# Mutating an antibody against ribosomal protein uL29

Our target is large ribosomal subunit protein uL29 from a Gammaproteobacteria bacterium: MSRKNVKERARSLQALRGKTRSELRDELAELRKEQFKLRMASASGQPARPDQHAKAAGKVARVKTVLNEMDRAQAAAGSK

We start from this antibody Fv, numbered sequentially along each chain: VH: DVQLQESGPSLVKPSQTLSLTCSVTGDSISKNPWSWIRKFPGNRLEYMGYVDSSGYTNYNPSLKSRISITRDTSKNQYYLDLNSVTTEDTATYYCANLQNFYWGQGTLVTVSA VL: DIVLTQSPATLSVTPGNSVSLSCRASQSIELALHWYQQKSHESPRLLIKYDDDLASGIPSRFRGRGRGTRFRLSINSVETEDFGMYFCQQAYLMPWTFGGGTKLEIK

Nothing here is measured; every structure and every effect on binding is a computed prediction.

## 1. Light A91->S/L93->M

We begin in CDR-L3, where light A91 makes a backbone hydrogen bond to target R17, and light L93 grazes target R17 and E69. Mutate both, and predicted binding is enhanced, so this becomes our parent, the design we build on.

Serine keeps the bond and adds packing against target Q14, while methionine only brushes R17. That packing may explain the gain, although heavy L98 loses its backbone bond to Q14, and we cannot separate the two mutations.

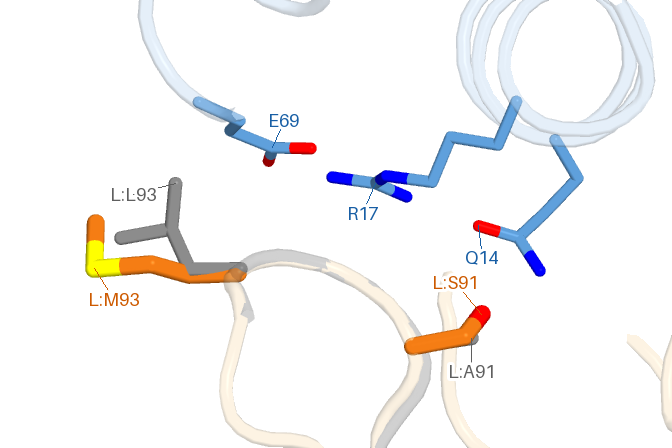
Light A91->S/L93->M beside target Q14, R17 and E69, with old side chains gray, new ones orange and target residues blue. Throughout, dashed lines are the polar contacts of just the one model drawn; the text follows the consensus of the predictions, so the two can differ.

## 2. Heavy N58->L with light A32->L

Heavy N58 rests against target A73, and light A32 sits at the edge of contact with target A10. We would expect this variant to bind far more weakly than the parent, which we keep.

No reliable pose emerges. Perhaps leucine crowds the space that alanine fitted, or the polar asparagine is missed; either mutation could be responsible.

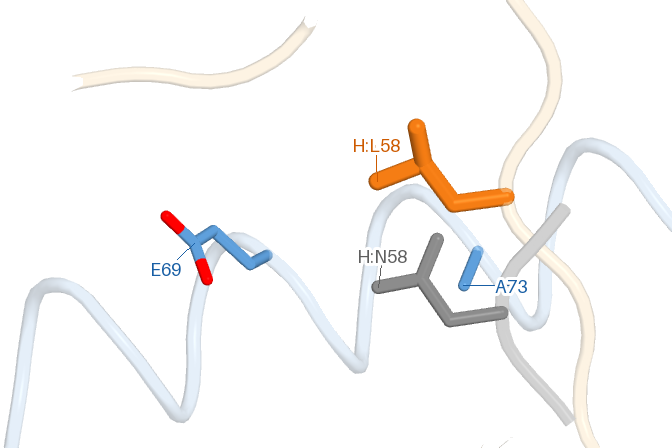
Heavy N58->L near target E69 and A73.

## 3. Heavy D52->V/Y56->G with light Y92->K

Heavy D52 skims target K19, T20 and M70. Heavy Y56 lies against M70 and hydrogen-bonds to its backbone, while light Y92 bonds through its own backbone to target R17. This variant is predicted to lose affinity, so the parent stays.

Its placement is uncertain. Glycine removes a packing ring and lysine brings positive charge near an arginine, so we have plausible suspects but no isolated cause.

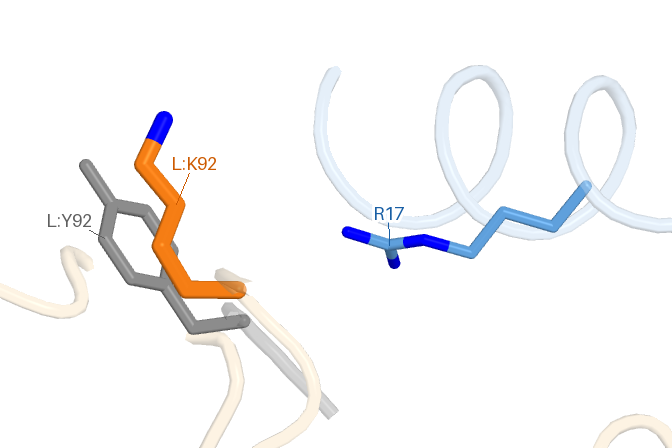
Light Y92->K beside target R17.

## 4. Light D53->R

In CDR-L2, light D53 forms salt bridges with target K7 and R11. The computed effect of arginine here is a large reduction in binding, and we leave it behind.

The complex has no dependable pose, but the chemistry is suggestive: reversing the charge would turn attraction to this basic helix into repulsion.

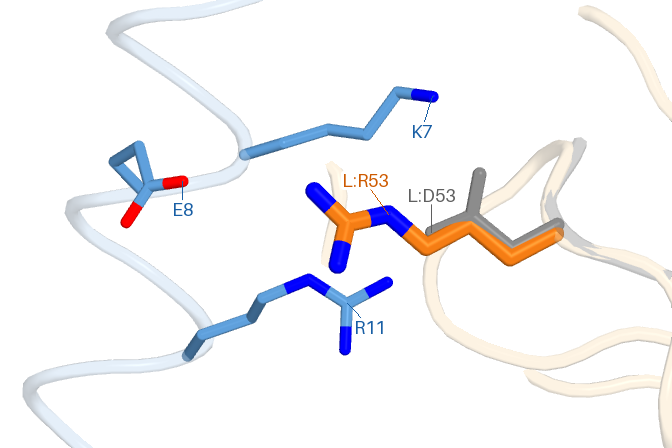
Light D53->R overlaid on the parent's pose, with target K7, E8 and R11.

## 5. Light Y92->E

Now take light Y92 alone, with its backbone bond to target R17. With glutamate here, binding is expected to stay about level, and we retain tyrosine.

The backbone bond survives, and a salt bridge to target R9 appears. Why no gain? Possibly the attraction only repays the cost of drawing these charges out of water.

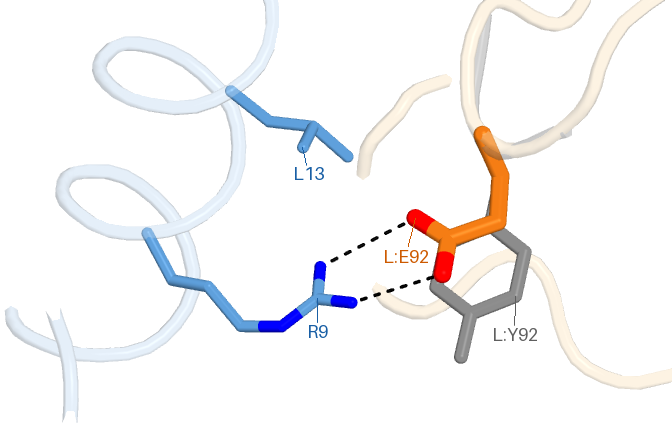
Light Y92->E with target R9 and L13.

## 6. Light W96->M

For all its size, light W96 makes only glancing contact with target Q14 and R17. Think of methionine here as a predicted upgrade, giving us a new parent.

Its own contacts are just as faint. But light M94 now leans on target R17, and light K49 is no longer close to the like-charged target R11. Relieving tryptophan's bulk may let the interface settle.

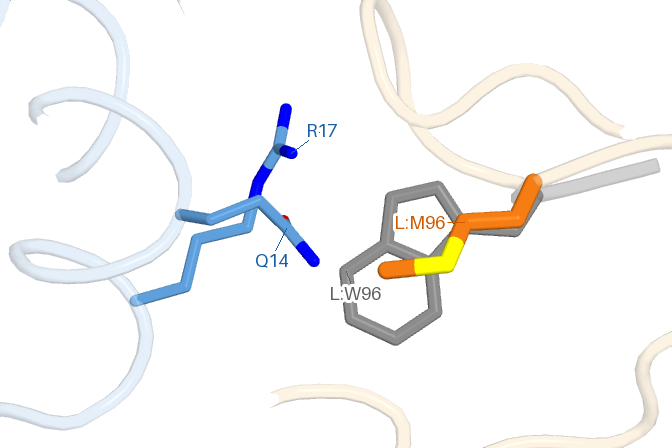
Light W96->M near target Q14 and R17.

## 7. Light S91->K

Light S91 nestles against target Q14 and holds the backbone bond to target R17. Put in lysine, and modelled binding is greatly diminished, so serine stays.

We get no trustworthy pose. Alanine and serine both fit here, which suggests that lysine is too long, too positive beside R17, or both.

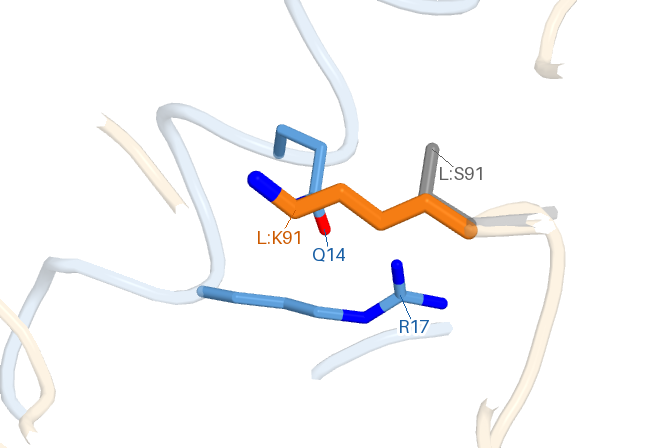
Light S91->K superimposed on the parent's pose, with target Q14 and R17.

## 8. Light M96->Y

Return to light M96, just within reach of target Q14 and R17. We would expect the tyrosine variant to bind more tightly than the parent, and we carry it forward.

Tyrosine packs against both residues and hydrogen-bonds to Q14. Heavy Q99 gains contact with target G18, though light M94 leaves R17. Slimmer than tryptophan, and with a hydroxyl that methionine lacks, tyrosine seems to combine fit with polar bonding.

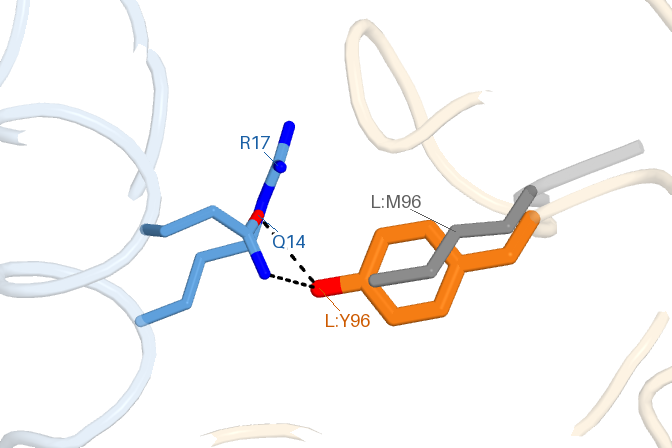
Light M96->Y beside target Q14 and R17.

## 9. Heavy D52->L/Y56->F/L98->M

Heavy D52 still skims target K19, T20 and M70, heavy Y56 packs and bonds with M70, and heavy L98 grazes target Q14. This variant is predicted to gain affinity, and it becomes the parent.

Leucine settles against target G18, phenylalanine keeps the M70 packing without the bond, and methionine remains marginal. Heavy P33 picks up target R17 as light Y96 stops packing there. Heavy Q99 shifts its packing from G18 to Q14, and heavy S54 leaves T20. Nonpolar side chains may suit this surface better, but the credit belongs to the set.

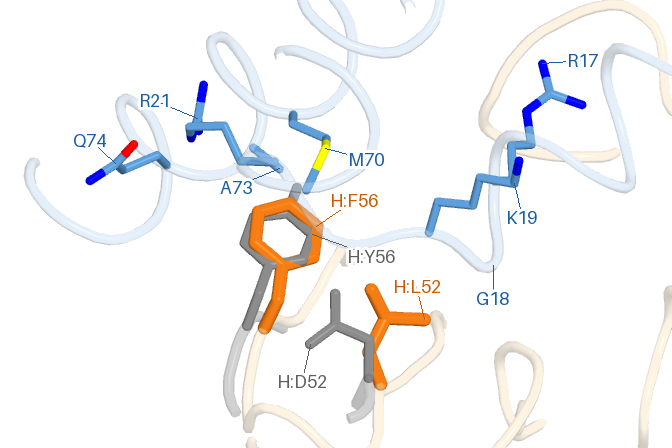
Heavy Y56->F/D52->L among target R17, G18, K19, R21, M70, A73 and Q74.

## 10. Light L31->K

In CDR-L1, light L31 lies across target R3, V6 and K7. The predicted effect of lysine is a steep drop in binding, so we keep leucine.

Only the V6 contact remains. Light G66 and R67 lose their hydrogen bonds to target R3 and M1, and heavy P33 slips off target R17. Leucine probably covers the greasy stems of R3 and K7, whereas lysine repels their charged tips.

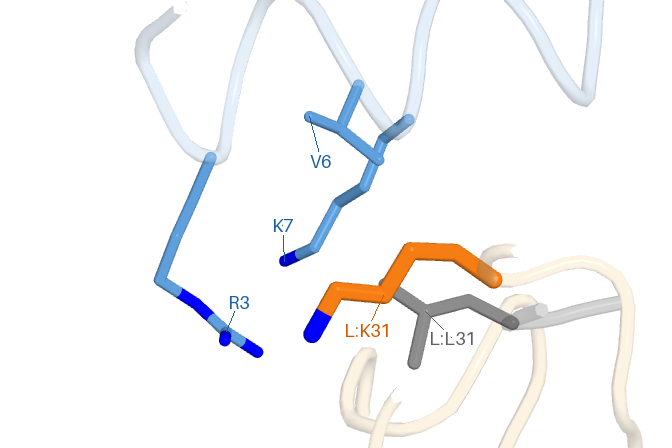
Light L31->K with target R3, V6 and K7.

## 11. Heavy N32->G/S54->D with light M93->A

Heavy N32 brushes target G18, heavy S54 has no steady partner, and light M93 grazes target R17. With all three replaced, binding is expected to remain roughly level, and the parent stands.

Aspartate reaches target T20, while glycine and alanine stay peripheral. Heavy F56 gains target A73, and heavy M98 and Q99 gain hydrogen bonds to target Q14 and A15, respectively. However, heavy P33 loses its packing on R17, and Q99 its packing on Q14. These shifts may simply cancel.

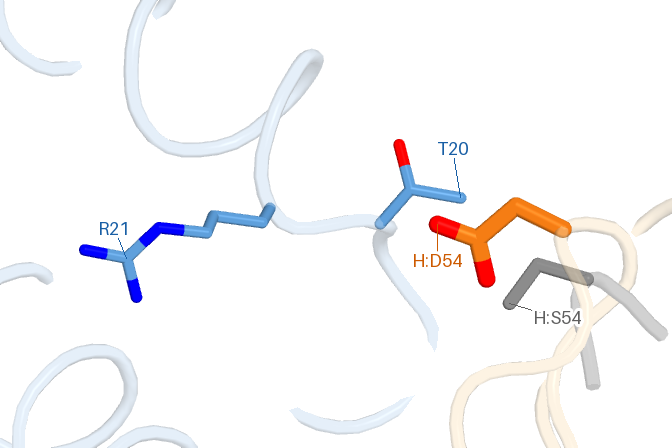
Heavy S54->D near target T20 and R21.

## 12. Light Y92->I

Back to light Y92 and its backbone bond to target R17. Think of isoleucine as essentially neutral for predicted binding; we stay with tyrosine.

The bond persists, light M94 gains R17, and light S91 loses its packing on target Q14. Aromatic, acidic and branched residues all fare alike here, suggesting that the backbone does the work.

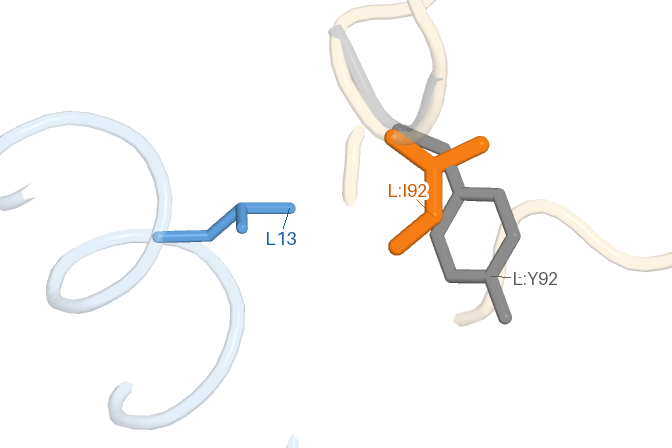
Light Y92->I near target L13.

## 13. Light M94->L

Light M94 rests against target E69. Swap in leucine, and computed binding is about preserved, leaving the parent unchanged.

Leucine touches both E69 and target R17, and heavy F56 reaches target A73. The extra contacts bring no clear benefit; apparently either nonpolar residue serves.

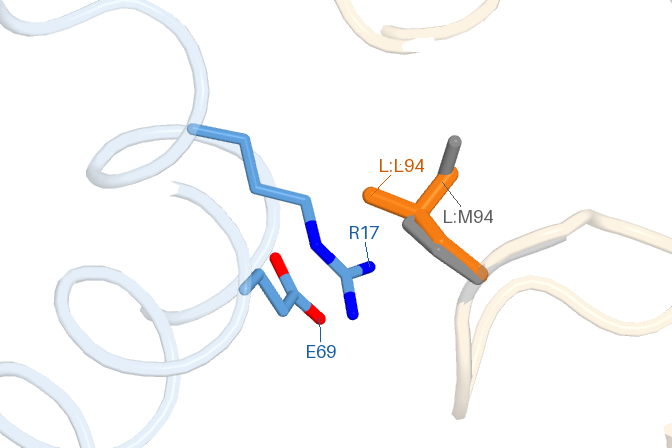
Light M94->L with target R17 and E69.

## 14. Heavy N32->G/P33->A with light M94->L

Heavy N32 grazes target G18, heavy P33 presses against target R17 and G18, and light M94 meets target E69. We would expect this variant to bind about as tightly as the parent, which we retain.

Glycine forms a backbone-to-backbone bond with G18, alanine gives up most of proline's packing, and leucine trades E69 for R17. Heavy K31 adds a salt bridge to target E23, heavy S54 meets target T20, and heavy M98 bonds to target Q14. These gains may offset the lost packing.

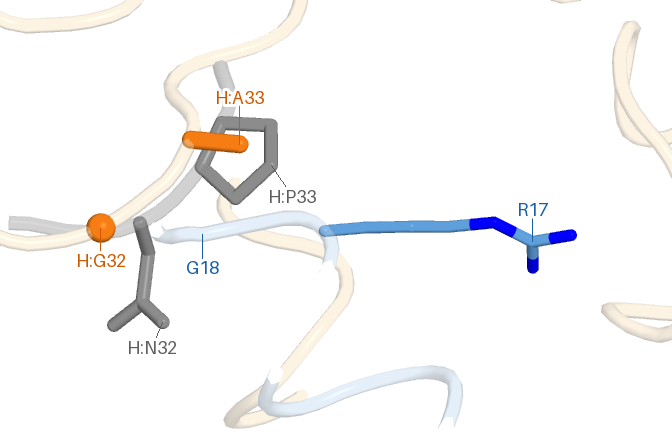
Heavy P33->A/N32->G beside target R17 and G18.

## 15. Heavy S54->D

Now consider heavy S54 by itself, with no consistent target contact. The aspartate variant is predicted to keep roughly the parent's affinity, and we do not adopt it.

Aspartate again meets target T20, and light Y96 regains its packing on target R17. No salt bridge forms, which may be why the charge buys nothing evident.

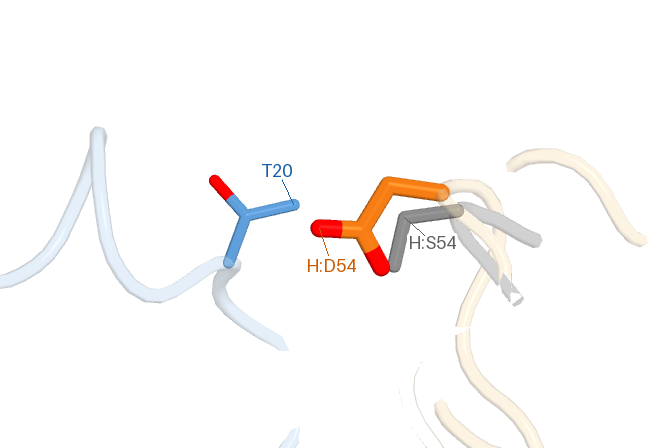
Heavy S54->D beside target T20.

## What this target wants

Our best design comes from step 9 and carries light A91->S/L93->M/W96->Y and heavy D52->L/Y56->F/L98->M. It is predicted to bind far better than the start, with a confidently modelled interface.

Here is its sequence: VH: DVQLQESGPSLVKPSQTLSLTCSVTGDSISKNPWSWIRKFPGNRLEYMGYVLSSGFTNYNPSLKSRISITRDTSKNQYYLDLNSVTTEDTATYYCANMQNFYWGQGTLVTVSA VL: DIVLTQSPATLSVTPGNSVSLSCRASQSIELALHWYQQKSHESPRLLIKYDDDLASGIPSRFRGRGRGTRFRLSINSVETEDFGMYFCQQSYMMPYTFGGGTKLEIK

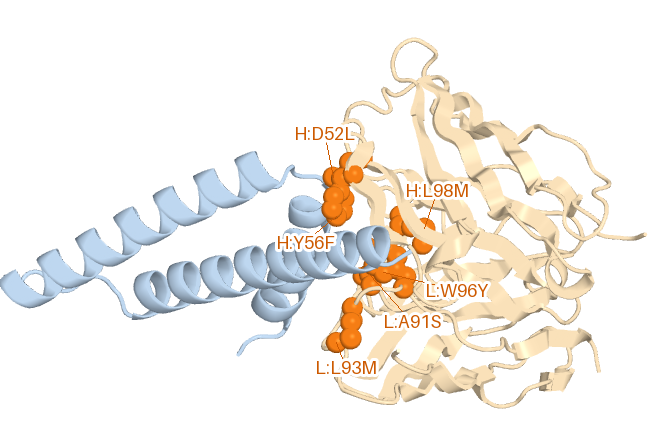
The final complex, with the target pale blue, the binder pale orange and side chains that differ from the start as orange spheres.

So what do the predictions favor? Meet target R3, K7, R9 and R11 with acids, as light E30, D51, D52 and D53 do, and pack that helix with nonpolar light L31 and aromatic light Y50. Around target Q14 and R17, keep light 91 small, put tyrosine at light 96, and preserve the backbone bonds from light 91 and 92. On the heavy chain, nonpolar L52 and F56 appear to suit target G18 and M70, though they are favored only as part of a set.

Light 92, light 94 and heavy 54 tolerate some variation, and extra contacts there bring no clear predicted gain. Above all, the predictions argue against positive side chains at light 31, 53 and 91, where they face the target's own lysine and arginines.